The target is a Tat pathway signal protein from Haloferax.

Target sequence: MNRRHFLASTGAIATTAIAGCSALSNFGKKLNVTIINRDQERRFVWLELLRKNADELDEATVFDGEIQIPAASDTEASVVKRDDIAESRPYVVRIDILNVRRRIAPYHFYPDCVGEDGPEERLYIDISTADDGRTHVDFNQNGC

Starting nanobody, numbered sequentially along the chain: EVQLVESGGGLVQAGGSLRLSCVASGITEYFWHMAWYRQPPGNERDWVATIYRSREFYADSVKGRFTVSRDNAKNTLYLQMNSLEPEDTATYYCWDRWNEIWGQGTLVTVSS

A model of the two together, with the target as the first chain:
């Protein structure tokens, strides 16, 4: 458990509100998620975000829930956003598409938009199905 | 080794009801992610319903008419099908996501 205390004053910056090291690295920044569905079928997604440094799996879970993404149209992918889903920290990202048989390998997310003035992190989860009927998920992170 | 056996299929008139069962043998203790699929004649398998962590999810075409459920004590997954229509004619399969196995299927024929 990482805690730092922050007693902001004009002359000095001290983080004393949370004991620990890692709270300073995120500056209160959040992780945002965008799910893109290119299939002309609604997708039922179960998303898990697990902290990488937790001692127990139950303690690791930061987000665990369903997200439904409407079918794409003939001309446009369907997009769903979940902003401020978690603190901007390293996660194991697990996704299960409940109406697709294919397992999706976990994605290892690391924040790479550091610094107070940079953009917040956005994880893109892109769902598509190839001509052979296999559903794929691609993970990407925004540029900084 | 886990095996899934579906039963309860048959011939039924439109508007009727059927209850399908999928019994697991050789099962471990985990039936957290099970689904029903169906294969209409001459077509690919289509998703029907999923049960996951006590939550139920349905294809738009069956929502409100079909109910998926399970009885963990009997290692059995059910599909209650009401208000059946000819378009529901298919071989119905259960799918165990955890073990990645299909049952052998049970045929449902809905006559007009």
């Amino acid at each position: 458990m990482n805690r730092r205390h922050f007693l902001a004053s004009t002359g000095a910056i001290a983080t004393t509100a949370i004991a620990g090291c890692s709270a300073l690295s995120n500056f209160g920044k959040k992780l945002n998620v965008t799910i893109i569905n290119r299939d002309q079928e609604r997708r039922f997604v179960w998303l898990e975000l697990l902290r990488k440094n937790a001692d127990e799996l139950d303690e690791a879970t930061v987000f665990d829930g369903e997200i439904q993404i409407p079918a794409a149209s003939d001309t446009e992918a369907s997009v769903v956003k979940r902003d401020d889903i978690a603190e901007s920290r390293p996660y194991v990202v697990r996704i299960d598409i409940l109406n697709v048989r294919r397992r999706i390998a976990p994605y290892h997310f690391y924040p790479d938009c550091v610094g107070e003035d940079g953009p917040e992190e956005r994880l893109y989860i892109d769902i598509s199905t190839a001509d052979d009927g296999r559903t794929h998920v691609d993970f990407n992170q925004n540029g900084c | 080794e886990v095996q899934l056996v579906e039963s309860g299929g048959g011939l039924v008139q439109a508007g009727g009801s059927l209850r399908l069962s999928c019994v697991a043998s050789g099962i471990t203790e985990y039936f957290w992610h099970m689904a029903w699929y169906r294969q209409p004649p001459g077509n690919e398998r289509d998703w029907v319903a999923t049960i996951y962590r006590s939550r139920e999810f349905y294809a738009d075409s069956v929502k409100g008419r079909f109910t998926v459920s399970r009885d963990n004590a009997k290692n059995t997954l059910y599909l209650q099908m009401n208000s059946l229509e000819p378009e529901d004619t298919a071989t119905y399969y259960c799918w165990d996501r955890w073990n990645e196995i299909w049952g052998q299927g049970t045929l449902v024929t809905v006559s007009s």

All structures and effects on binding described here are computed predictions, not laboratory measurements.

## Round 1: R55H and F57M

The predicted affinity of the R55H, F57M variant comes out far behind that of the starting design. In the binder's CDR2, Arg55 originally forms a salt bridge with target Glu66, while Phe57 rests against target Phe44, Glu66 and Leu98. The variant cannot be placed reliably, so contacts cannot tell us which mutation matters.

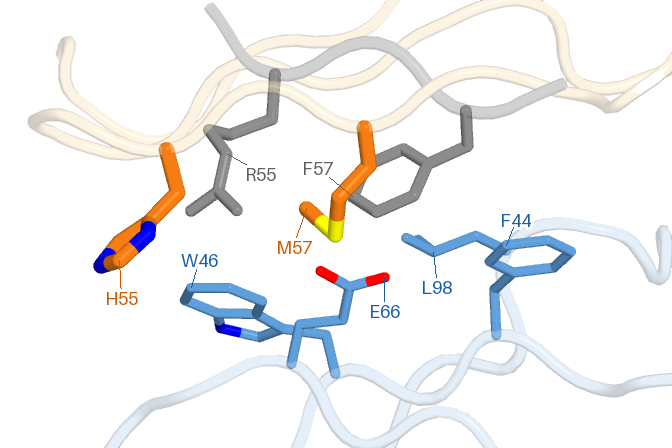
F57M and R55H, with old side chains in gray, new ones in orange, and target Phe44, Trp46, Glu66 and Leu98 in blue. In every panel, a dashed line is a polar contact in that particular model; only those that persist from model to model count as bonds in the text.

## Round 2: R97K

The binder carrying R97K is predicted to outperform the starting design. In CDR3, lysine keeps arginine's salt bridge to target Asp96 and its packing against Arg103. Its hydrogen bonds reach the target backbone at Ile97 and Val100, where arginine's reach Val100, Arg101 and Arg102. Binder Tyr37 picks up the Arg101 backbone, although binder Trp98 loses a bond to Arg103. The more compact charged group may fit this loop better, and R97K is carried forward.

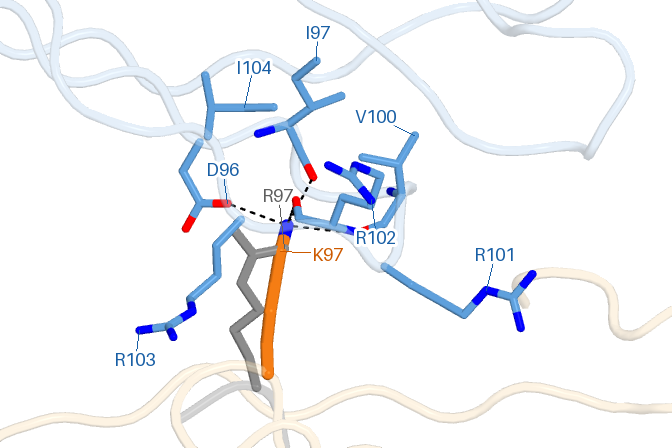
R97K beside target Asp96, Ile97 and Val100 to Arg103.

## Round 3: F57P and E100D

The F57P, E100D variant is expected to bind far more weakly than the best design so far. Proline removes an aromatic ring lying against target Phe44, Trp46, Glu66 and Leu98, and aspartate shortens the CDR3 acid that pairs with target Arg103. No dependable binding arrangement emerges, leaving the cause open.

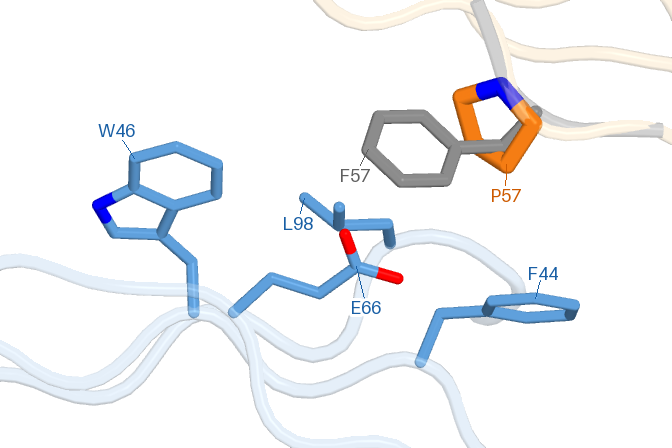
F57P laid onto the earlier pose, with target Phe44, Trp46, Glu66 and Leu98.

## Round 4: Y52F, R53Y and E100Y

For modelled binding, Y52F, R53Y and E100Y together are very harmful. Binder Tyr52, which lies against target Trp46 and Leu98, loses its hydroxyl. The new tyrosines remove the charges that pair binder Arg53 with target Glu48 and Asp64, and binder Glu100 with target Arg103. Lost charge pairing is a plausible cause, but the variant's placement is too uncertain to confirm it.

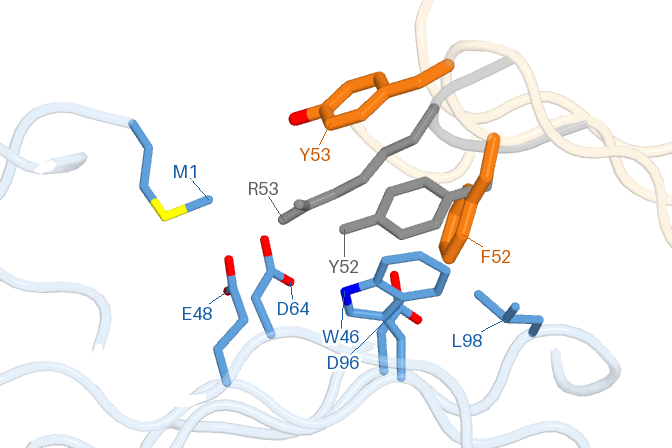
Y52F and R53Y laid onto the earlier pose, near target Trp46, Glu48, Asp64 and Leu98.

## Round 5: H33I, R55A and W98N

Under H33I, R55A and W98N, predicted affinity goes up. In CDR1, Ile33 trades histidine's hydrogen bond to target Asp96 for packing against both Asp96 and Leu98, and binder Thr50 also settles against Leu98. Binder Ala55 gives up the salt bridge to target Glu66, while Asn98 in CDR3, like the tryptophan before it, only grazes target Arg103. Binder Lys97 loses its salt bridge too. Better nonpolar packing may outweigh these losses, though no single mutation can be credited. All three are kept.

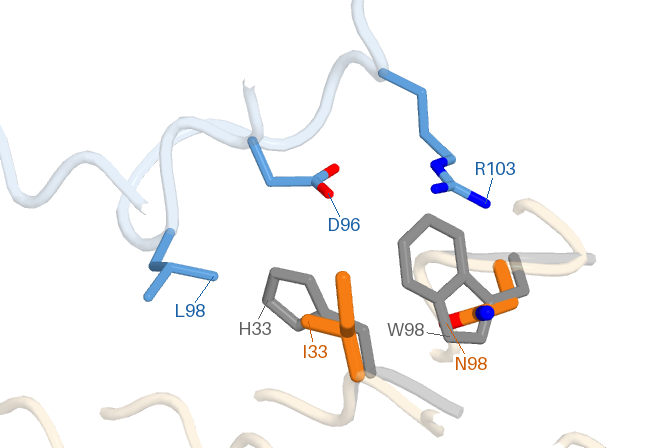
H33I and W98N with target Asp96, Leu98 and Arg103.

## Round 6: T50S, R53N and F57D

Set against the best design so far, the T50S, R53N, F57D variant comes out far behind in computed affinity. The binder adopts a different pose. Its Ser50 lacks threonine's hold on target Leu98, Asn53 leaves the target's acidic pair, and Asp57 forms salt bridges with target Lys81 and Arg122. New salt bridges apparently cannot make up for the original CDR2 contacts.

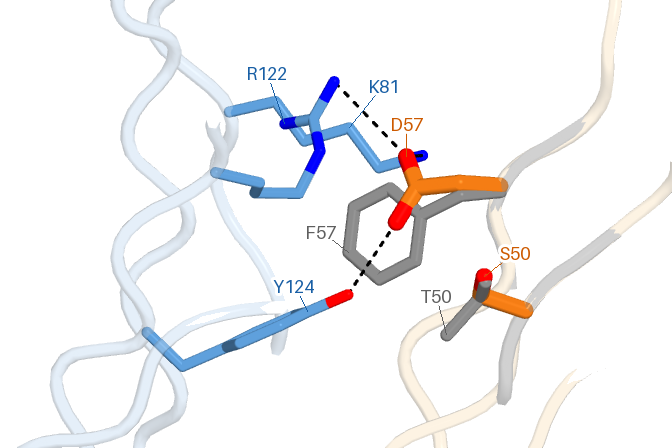
F57D and T50S, with the old binder laid onto the new pose, near target Lys81, Arg122 and Tyr124.

## Round 7: Y52N

With Y52N, the binder is predicted to fall far short of the best design so far. Tyrosine covers target Trp46 and Leu98, whereas asparagine hardly reaches Trp46. Binder Ile33 loses its packing and binder Arg53 its bridge to target Asp64, despite some gains elsewhere. This lone mutation suggests that the ring both covers a hydrophobic patch and steadies neighbouring contacts.

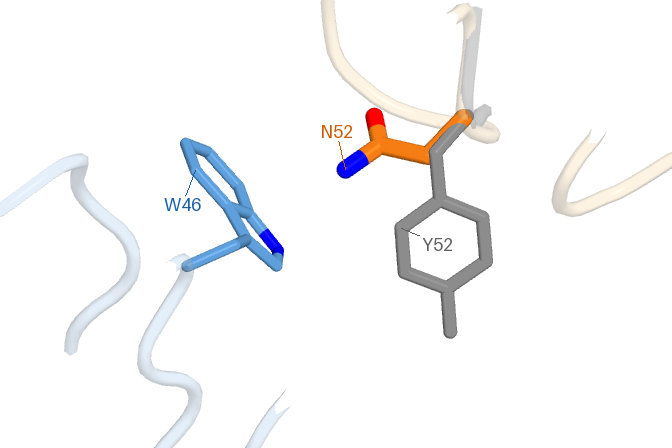
Y52N beside target Trp46, with the old binder laid onto the new pose.

## Round 8: W95Q and N98S

Weaker binding than the best design so far is expected from W95Q with N98S. In CDR3, Trp95 lies against target Arg101. Gln95 instead hydrogen-bonds to that residue's backbone, and the backbone of binder Ser98 bonds to target Arg103. Aromatic rings pair well with arginine, and the new bonds probably do not repay that loss.

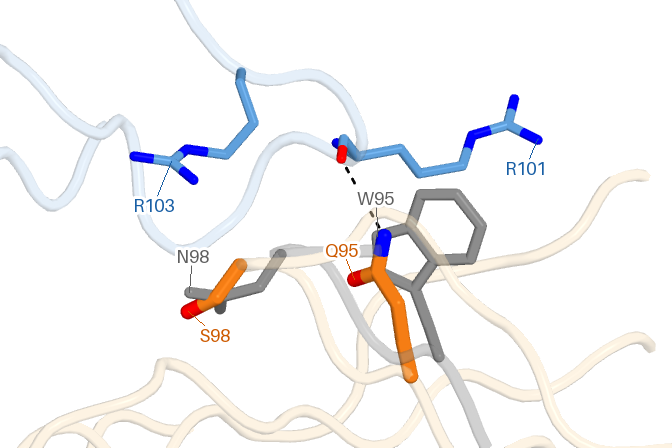
W95Q and N98S with target Arg101 and Arg103.

## Round 9: W95Y

For predicted binding, W95Y makes little difference. Tyrosine preserves the packing against target Arg101 and adds a hydrogen bond to its backbone, suggesting that either aromatic ring serves here. The binder retains Trp95.

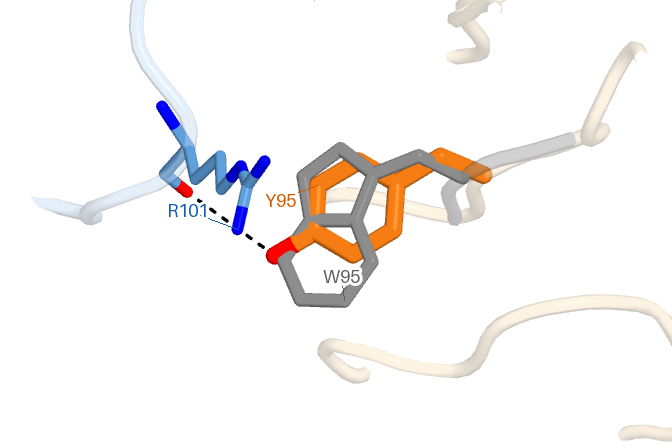
W95Y beside target Arg101.

## Round 10: T50V and F57S

Under T50V and F57S, modelled affinity drops sharply. Binder Val50 still touches target Leu98 but has no hydroxyl to bond with its backbone. Binder Ser57 contacts target Phe44 and hydrogen-bonds to Glu66, yet loses Trp46 and Leu98. Both mutations take a contact from Leu98, and either could be responsible.

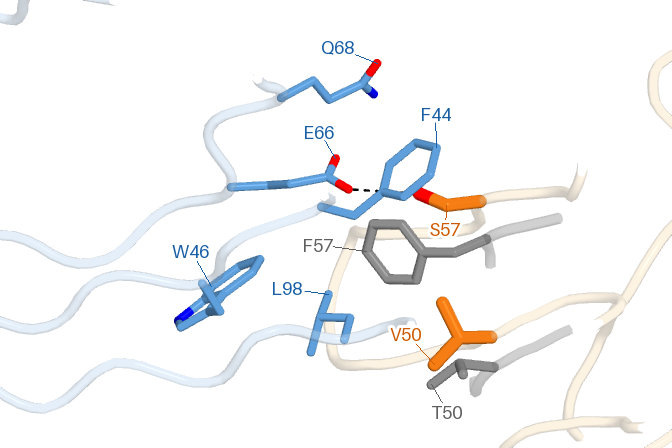
F57S and T50V with target Phe44, Trp46, Glu66 and Leu98.

## Round 11: R53K

The computed affinity of the R53K variant comes out about even with the best design so far. Lysine reproduces arginine's packing against target Trp46 and its salt bridges with Glu48 and Asp64, so either long, positive side chain seems adequate. The best design so far is unchanged.

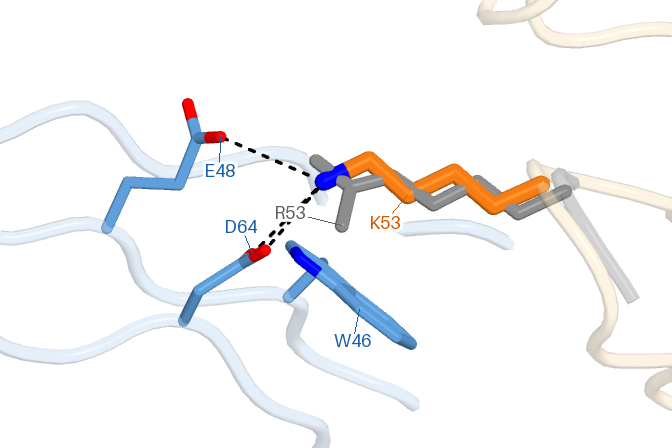
R53K with target Trp46, Glu48 and Asp64.

## Round 12: R53E

The binder carrying R53E is predicted to underperform the best design so far by a wide margin. Glutamate makes no lasting contact with the target, probably because target Glu48 and Asp64 repel it. Read alongside the lysine result, this points to positive charge as the key property here.

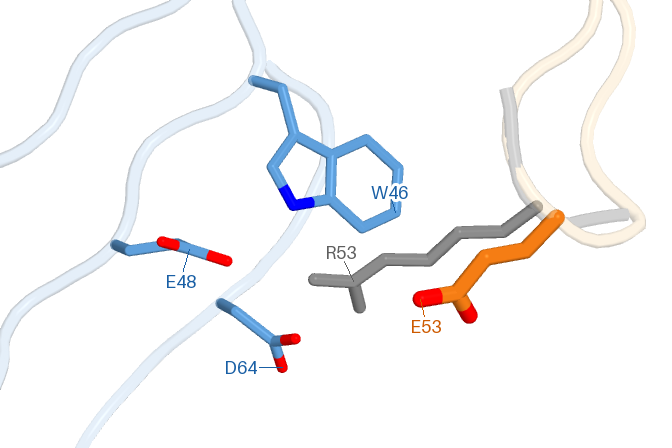
R53E with target Trp46, Glu48 and Asp64.

## Round 13: R53K and F57P

The R53K, F57P variant is expected to bind more strongly than the best design so far. Binder Lys53 keeps its salt bridges, and Pro57 holds onto target Phe44 and Leu98. Binder Ala55 takes over the packing against target Trp46 and Glu66, and binder Tyr52 gains a hydrogen bond to target Glu48, though Ile33 in CDR1 slips off Leu98.

Because R53K alone changes little, proline likely drives the gain, perhaps by reshaping CDR2. In round 3 it came with E100D in an earlier design, so its effect may depend on context. R53K and F57P are both carried forward.

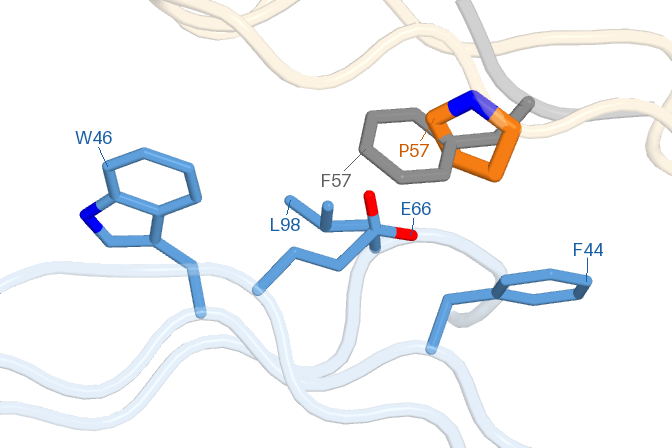
F57P with target Phe44, Trp46, Glu66 and Leu98.

## Round 14: K97H and E100P

K97H with E100P is harmful to predicted binding. In the best design so far, binder Lys97 again bridges to target Asp96 and bonds to the target backbone at Ile97 and Val100. Histidine keeps only the packing against target Arg103, and framework Tyr37 and Arg45 lose their bonds to target Arg101. Binder position 100 makes marginal contact before and after, so losing lysine is the likelier cause, although proline could also distort CDR3.

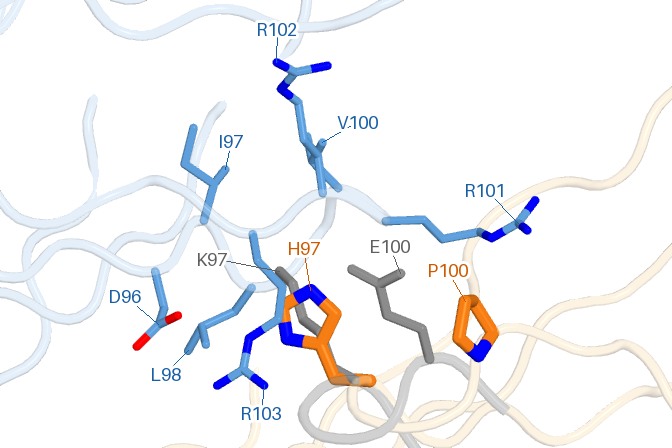
K97H and E100P with target Asp96, Ile97, Val100, Arg101 and Arg103.

## Round 15: I33V and Y52S

Under I33V and Y52S, computed affinity falls steeply. Both side chains shrink: binder Val33 only brushes target Asp96, and binder Ser52 loses target Trp46 and Glu48 and scarcely meets Leu98. Binder Lys53 loses its bridge to Glu48, and framework Arg45 and Trp47 lose hydrogen bonds. The pattern echoes Y52N, though valine may contribute.

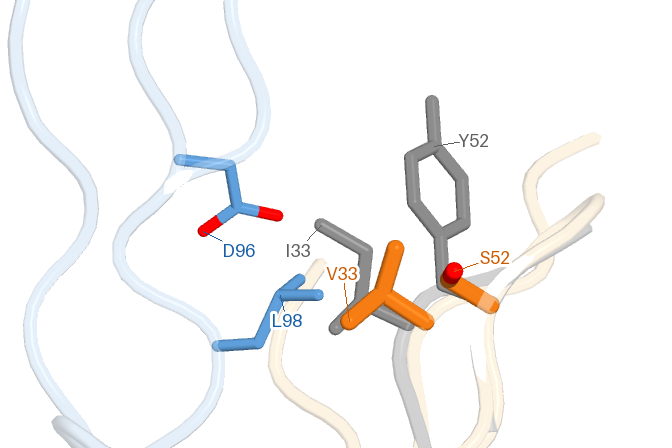
Y52S and I33V near target Asp96 and Leu98, with the old binder laid onto the new pose.

## Round 16: I33Y, K53Y and N98Y

The predicted affinity of the I33Y, K53Y, N98Y variant comes out far behind the best design so far. Binder Tyr33 adds a hydrogen bond to target Asp96 and contact with Leu98. However, binder Tyr53 keeps only target Trp46, forfeiting the salt bridges, and binder Tyr98 loses asparagine's backbone bond to target Arg103. Binder Tyr37, Arg45 and Tyr52 also lose hydrogen bonds. The missing charge at position 53 is a likely contributor, but is not tested alone here.

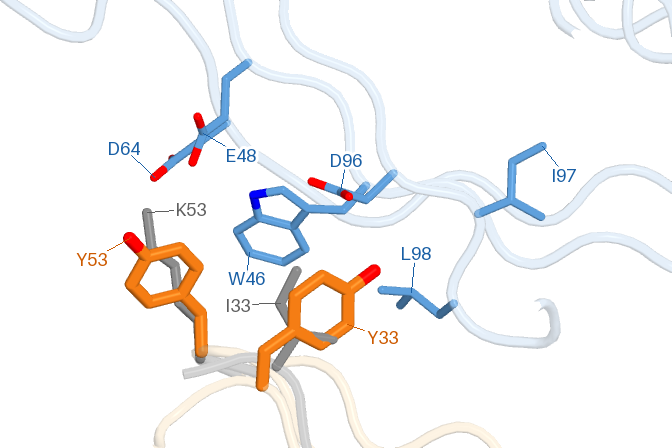
K53Y and I33Y with target Trp46, Glu48, Asp64, Asp96 and Leu98.

## What the predictions favor

The best design overall comes from round 13. It carries H33I, R53K, R55A, F57P, R97K and W98N, and is predicted to bind far better than the starting nanobody, with a confidently modelled interface.

Final sequence: EVQLVESGGGLVQAGGSLRLSCVASGITEYFWIMAWYRQPPGNERDWVATIYKSAEPYADSVKGRFTVSRDNAKNTLYLQMNSLEPEDTATYYCWDKNNEIWGQGTLVTVSS

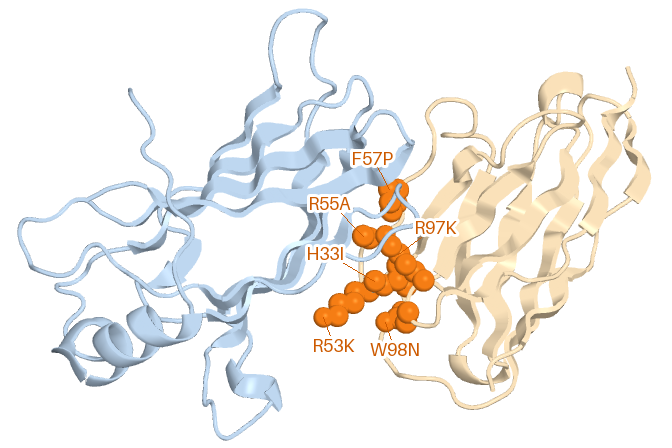
The final complex, with the target in pale blue, the binder in pale orange and side chains that differ from the start as orange spheres.

In CDR2, the predictions favor an aromatic residue at position 52 over target Trp46 and Leu98, and lysine or arginine at 53 facing target Glu48 and Asp64. Binder Thr50 bonds to the Leu98 backbone, though its importance is never tested alone. Binder position 57 appears to need nonpolar contact with target Phe44 and Leu98, with proline favored alongside binder Ile33, Lys53 and Ala55.

In CDR3, they favor lysine at 97, reaching target Asp96 and the nearby backbone, and tryptophan or tyrosine at 95 against target Arg101. Framework Tyr37, Arg45 and Trp102 also engage that arginine, while framework Trp47 covers target Phe44 and Asn99.

The predictions argue against an acid at binder position 53 or a small polar residue at 52. Less certainly, since these changes come only in combinations, they also disfavor a neutral residue at 53, serine or aspartate at 57, glutamine at 95 and histidine at 97.